# Swaps in a nanobody against the flavoprotein NrdI

The target is NrdI, the class Ib ribonucleoside-diphosphate reductase assembly flavoprotein from Bacilli.

Target sequence: MKIAYFSVTGQTRRFIKKLALPADEVYEIDPTGTFKEFDEPFVLITPTYEDNITEPVRDFLDTGANATYLKGIVGTGNRNFAQLFIFTARDLARDYQVPIIYAFEFNGTPKDVTNFKKAVKKLESQND

Starting nanobody, numbered sequentially along the chain: EVQLVESGGGVVQPGGSLRLSCAASGFTYPIPEVYWYRQAAGIERELIASIAKTGYADYVDSVKGRFTISRDNSENTMYLQMNSLRAEDTGLYYCAADTDDPDNTDDGYHYWGQGTLVTVSS

The two are predicted to dock like this:
Amino acid sequence: MKIAYFSVTGQTRRFIKKLALPADEVYEIDPTGTFKEFDEPFVLITPTYEDNITEPVRDFLDTGANATYLKGIVGTGNRNFAQLFIFTARDLARDYQVPIIYAFEFNGTPKDVTNFKKAVKKLESQND
Amino acid sequence: EVQLVESGGGVVQPGGSLRLSCAASGFTYPIPEVYWYRQAAGIERELIASIAKTGYADYVDSVKGRFTISRDNSENTMYLQMNSLRAEDTGLYYCAADTDDPDNTDDGYHYWGQGTLVTVSS
């Protein structure tokens, strides 16, 4: 399963590095460049910020056929925001009609890395 | 030149202990976060422990209570104390360091050691 991600302060990028995946398995959404057009299934990892900051995520998903290849969303945030925890991921999951498969705080712990990989494997088995 | 060098691997019986070391050189700033990974034959590399420059440490459940990660910021050296070793702990152990300086984000490169072999067998 390919991974697309957005990072504002580097926290999400640090989580991606912890996955220790080959470079061709991950894609960083870069608002200053041309968006990749996926032609195979992927999951999205998104931080939680106001819509004007996370707008590039929607622009990416609306590029080409990306929305049709999106299979699940992972949200990162801060649980101290209680009911607002991962609201960006929740809004995207609603709008693009895909499940939230995992959530964690900041750049994730070793347990988050393990559980993320389990969540992706579960998603792959459901889409076979 | 940035380098990470692991040492302290070896052969040990179940229930035994080992202490791994990771010496970091070529960094001009405190390393934000340092990690231990392990890889058994035929299995993907697993992140097992992390420690922030503040000393805050986290572990996967399979090693929690048995392994202790620590760091000496004055020597840029990280340690993994492994107790109550089991056969499933056998593998190649890598240290890794986050290169992301909060003031310089352009590389984002994760530096890796070459690994040190731990074999737990009777």

Every structure and outcome here is a computed prediction, with nothing measured in a lab.

1. His110Glu ranks far worse than the starting design, which remains the incumbent. In the binder's CDR3, His110 rests against target Lys17, whereas the mutant has no reliable placement on the target. Glutamate might seem a natural partner for lysine, but the result suggests that this position needs a packing surface more than an opposite charge.

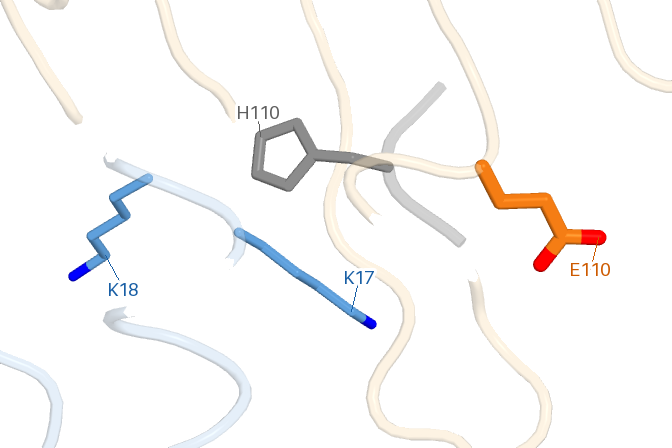
His110Glu near target Lys17 and Lys18, with the old side chain in gray, the new one in orange and target residues in blue. In every panel, a dashed line is a polar contact in that particular model; the text follows the consensus of the predictions, so the two can differ.

2. Asp100Ser is a predicted gain and becomes the incumbent. This CDR3 position trades a salt bridge with target Lys17 for a hydrogen bond to target Arg14. Binder Pro102 also settles against that arginine, while binder Asp98 loses its salt bridge to it. A small, neutral hydroxyl group may let the loop fit the target helix more comfortably.

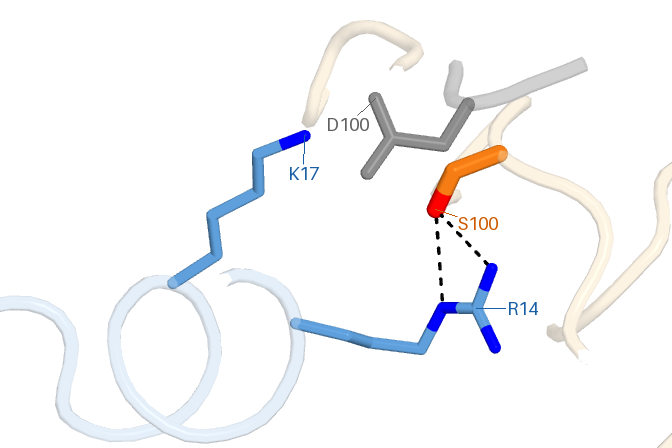
Asp100Ser with target Arg14 and Lys17.

3. Gly108Glu scores far below the incumbent. The backbone of this CDR3 glycine hydrogen-bonds to target Lys17, and the mutant yields no dependable complex. Glycine allows backbone angles that other residues resist, so a side chain here may distort the loop.

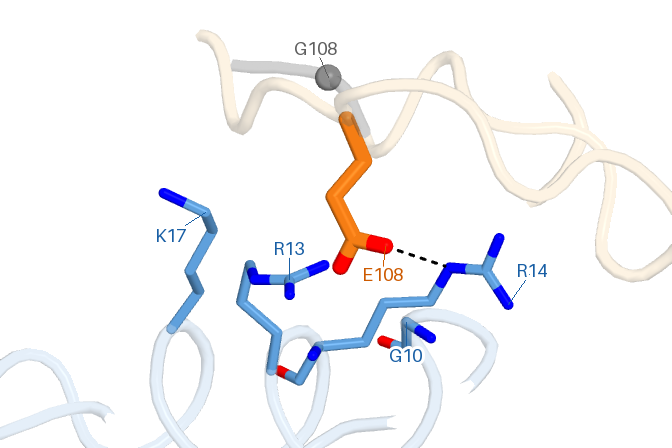
Gly108Glu with target Gly10, Arg13, Arg14 and Lys17.

4. Tyr35His + Thr105Ser is strongly disfavored by the calculation. In the incumbent, Tyr35 of CDR1 lies against target Lys18, and Thr105 of CDR3 against target Thr9. Both swaps reduce the surface available for packing, but the mutant's position is too uncertain to show what is lost, and neither swap can be blamed alone.

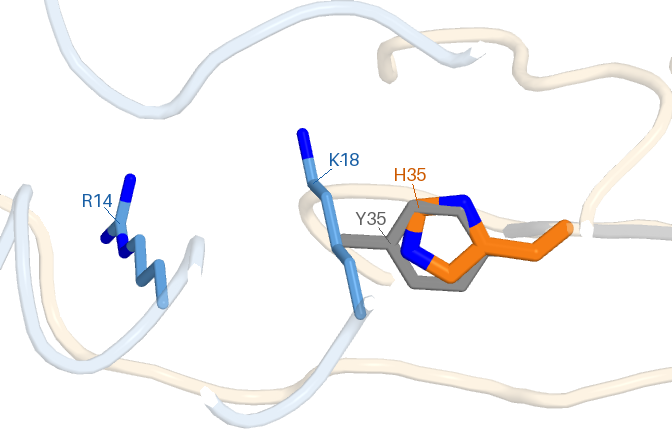
Tyr35His with target Arg14 and Lys18.

5. With Gly108Trp, the modelled interaction gets weaker. The indole finds contacts with target Gly10 and Arg14, but the backbone hydrogen bond to target Lys17 disappears, and binder Pro102 no longer leans on target Arg14. The new packing apparently does not repay the disturbance to the loop.

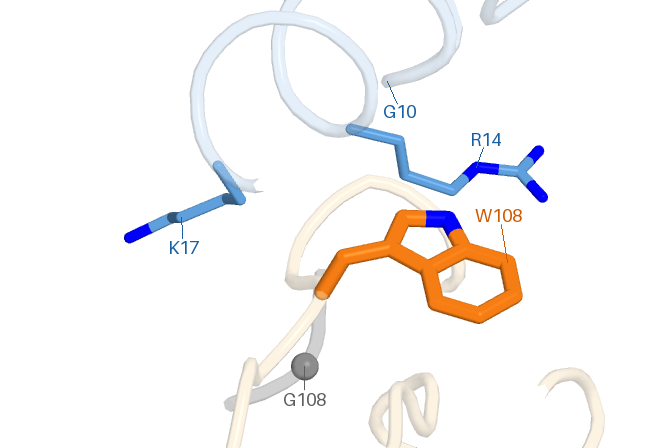
Gly108Trp with target Gly10, Arg14 and Lys17.

6. Ser100Gly + Pro102Asp ranks worse. Both CDR3 positions loosen their hold on target Arg14: glycine lacks the hydrogen-bonding hydroxyl and only grazes it, while aspartate replaces the proline's packing with no lasting contact. Binder Asp106 now meets target Arg13, which seems too little to compensate.

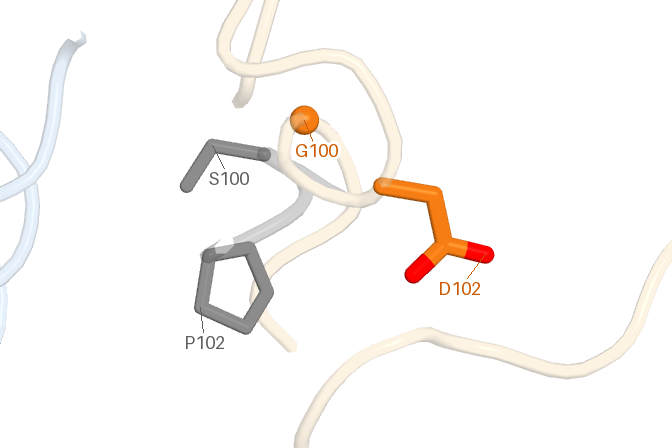
Ser100Gly + Pro102Asp, with the old binder laid onto the new pose and no target residue near enough to draw.

7. Asp58Met brings a large predicted loss. Asp58 in CDR2 sits against target Thr109 and Pro110, and with methionine the binder cannot be placed with confidence. A hydrophobic residue can suit a proline neighbor, but this site may need aspartate's shorter reach or its polarity.

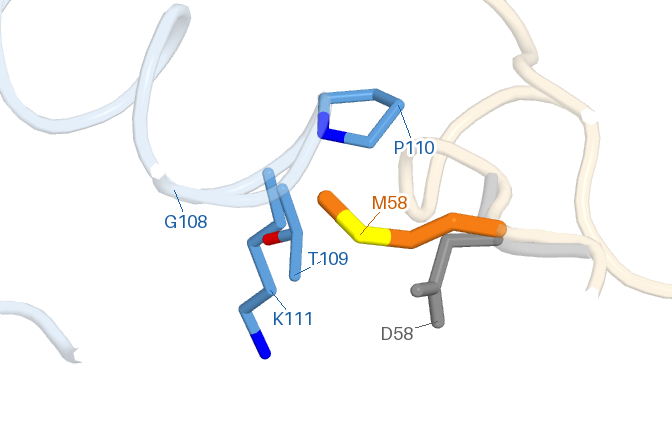
Asp58Met laid onto the earlier design's pose, with target Gly108, Thr109, Pro110 and Lys111.

8. Tyr59Trp + Gly108Asn falls far below the incumbent, leaving no trustworthy arrangement to inspect. Tyr59 in CDR2 only brushes target Pro110 and Lys111, while binder Gly108 supplies its backbone hydrogen bond to target Lys17. The earlier swaps at 108 make the missing glycine a plausible cause, though the bulkier ring at 59 may contribute.

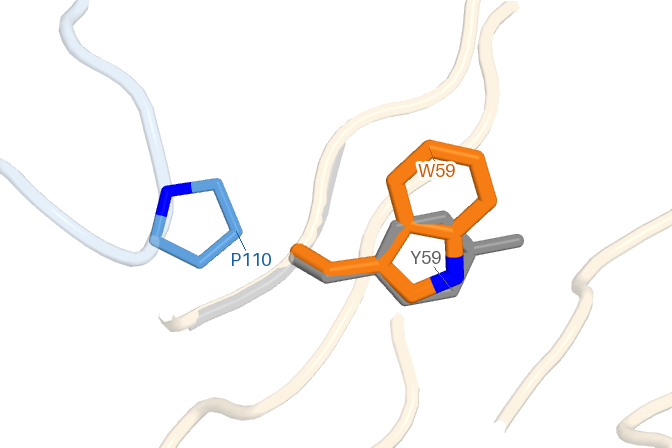
Tyr59Trp with target Pro110.

9. Asp98Gln + His110Glu ranks far worse. In the incumbent's CDR3, Asp98 has only marginal contact with target Arg14 and Lys17, and His110 lies along that lysine. The mutant's binding geometry is unresolved. His110Glu alone causes a large predicted loss in the starting design, so this pair says little about glutamine at 98.

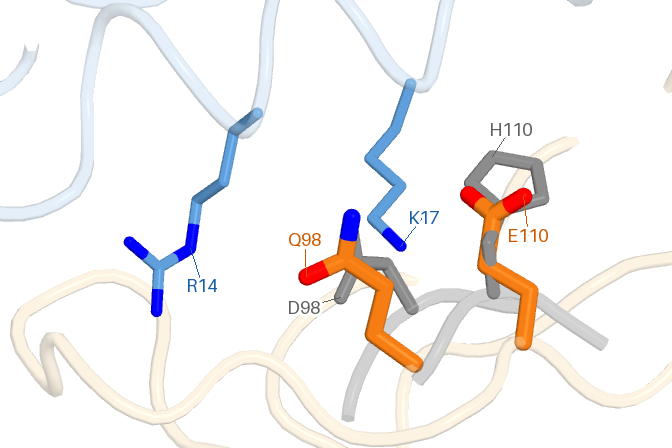
Asp98Gln + His110Glu with target Arg14 and Lys17.

10. Ser50Phe + Ser100Arg is heavily disfavored, and no convincing complex emerges. Ser50 in CDR2 fits against target Pro110, and binder Ser100 hydrogen-bonds to target Arg14. Phenylalanine may crowd the first site, and arginine may be repelled by the positive charges around the second, but the two effects cannot be separated.

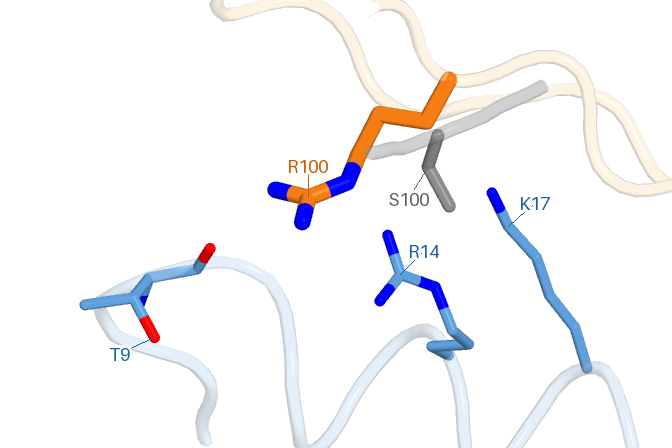
Ser100Arg laid onto the earlier design's pose, with target Thr9, Arg14 and Lys17.

11. Asp107Ser scores about level with the incumbent and is not kept. The CDR3 aspartate forms a salt bridge with target Lys17, whereas serine merely skims target Arg13 and Lys17. That bridge seems to add little, as can happen when water competes for exposed charges.

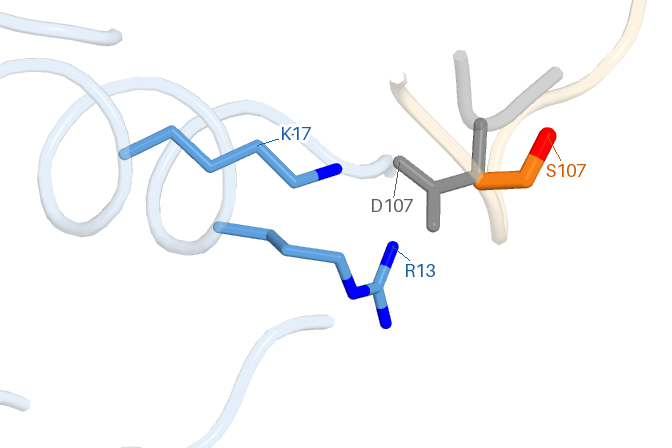
Asp107Ser with target Arg13 and Lys17.

12. Tyr59Phe + Asp101Glu weakens the modelled interaction. Without its hydroxyl, binder residue 59 keeps only a faint touch on target Pro110. In CDR3, the backbone hydrogen bond from residue 101 to target Arg14 fades to a glancing contact, although binder Glu33 gains a salt bridge with that arginine. Even conservative swaps can rearrange an interface, and either could be responsible here.

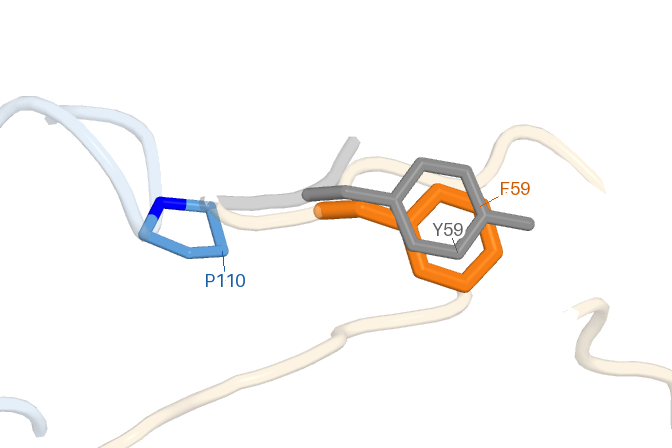
Tyr59Phe with target Pro110.

13. His110Glu, now tried alone on the incumbent carrying Ser100, again scores far below it. The histidine's packing against target Lys17 gives way to a complex too uncertain to interpret. The same result in both backgrounds strengthens the inference that glutamate suits this position poorly.

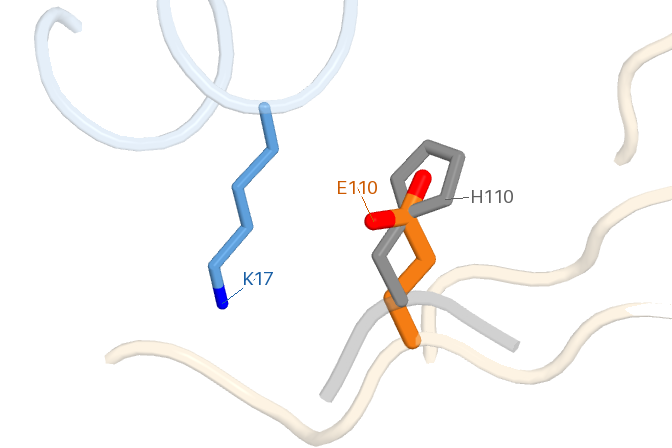
His110Glu with target Lys17.

14. Asp107Pro + Tyr109Gly is favored by the calculation, and both CDR3 swaps are carried forward. Binder residue 107 exchanges its salt bridge with target Lys17 for a backbone hydrogen bond, while binder Gly108 loses its own bond to that lysine. Binder residue 109 hardly reaches the lysine before or after. Binder Glu33 gains packing and a salt bridge with target Arg14. A rigid proline and a flexible glycine may together reshape the loop, but neither can take the credit alone.

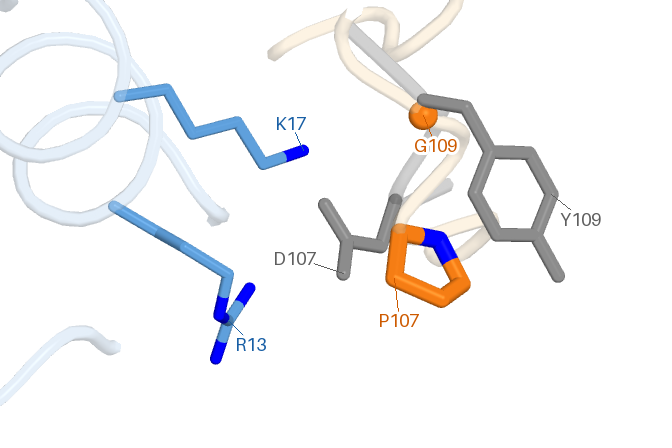
Asp107Pro + Tyr109Gly with target Arg13 and Lys17.

15. His110Leu ranks better and takes over as incumbent. Like histidine, leucine rests against target Lys17, and binder Ser100 moves its hydrogen bond from target Arg14 to that lysine. Taken with the glutamate results, this suggests that binder position 110 mainly meets the lysine's hydrocarbon stem, where a nonpolar side chain fits well.

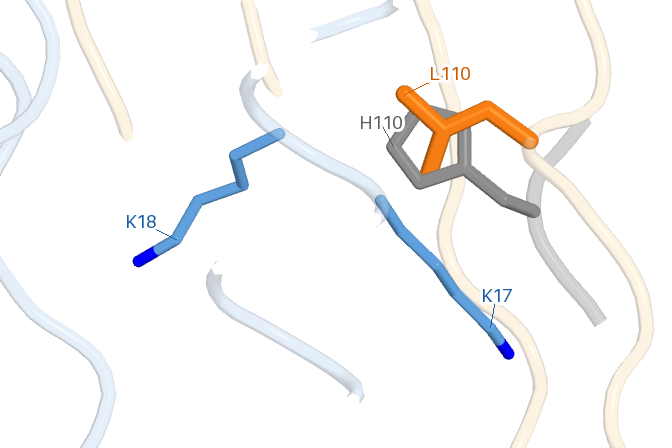
His110Leu with target Lys17 and Lys18.

16. Pro32Gln + Val34Met gives a predicted gain and is kept. Direct contacts do not explain it: before and after, CDR1 residue 32 only grazes target Arg14, and residue 34 has no persistent target partner. Between them, binder Glu33 shifts its salt bridge from target Arg14 to Lys18 and adds a hydrogen bond to target Asn107. Binder Asp98 gains packing with target Lys17, while binder Ser100 loses its bond to that lysine and binder Pro102 its packing with target Arg14. The pair may act indirectly by repositioning Glu33.

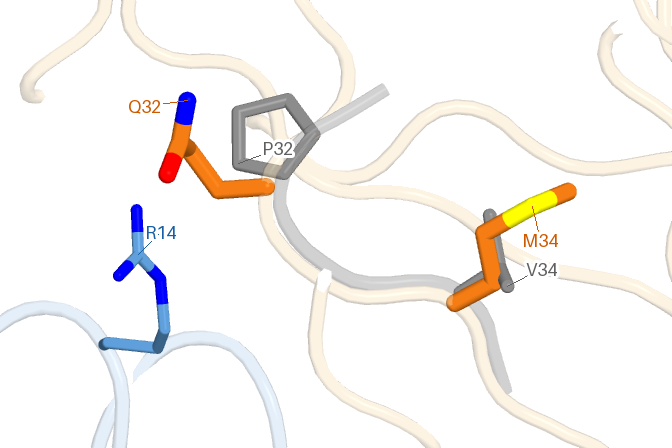
Pro32Gln + Val34Met with target Arg14.

The best design overall carries Pro32Gln + Val34Met + Asp100Ser + Asp107Pro + Tyr109Gly + His110Leu and ranks far better than the start in the predictions.

Final sequence: EVQLVESGGGVVQPGGSLRLSCAASGFTYPIQEMYWYRQAAGIERELIASIAKTGYADYVDSVKGRFTISRDNSENTMYLQMNSLRAEDTGLYYCAADTSDPDNTDPGGLYWGQGTLVTVSS

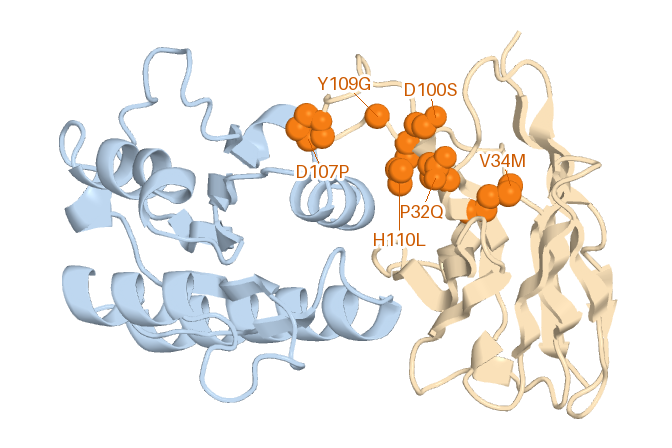
The whole final complex, with the target in pale blue, the binder in pale orange and side chains that differ from the start as orange spheres.

Against this target, the predictions favor a binder that offers the basic helix bearing Arg14, Lys17 and Lys18 both charge and packing. Acidic binder residues supply the salt bridges, Glu33 to target Lys18 and Asp98 to target Arg14 and Lys17. Nonpolar Leu110 and aromatic Tyr35 on the binder cover target Lys17 and Lys18 respectively, and binder Tyr37 hydrogen-bonds to the latter's backbone. CDR3 shape also appears to matter: the backbones of its Thr99 and Asn104 bond to target Arg14 and Lys17, while its Thr105 and Pro107 meet target Arg13 and Val26.

Around target Pro110, the favored design keeps the binder's compact Ser50 and Asp58 and hydrophobic Leu47 and Val60. Binder Asp61 pairs with target Lys111, and binder Trp112 covers target Ala20, though the framework contacts are untested by swaps.

The calculations disfavor glutamate at binder position 110, methionine at 58 and every tested replacement of binder Gly108. Evidence from paired swaps also cautions against bulk at 50, a smaller ring at 35 and positive charge at 100. Although this target surface is basic, the predictions favor a few well-placed acids with close packing over simply adding negative charge.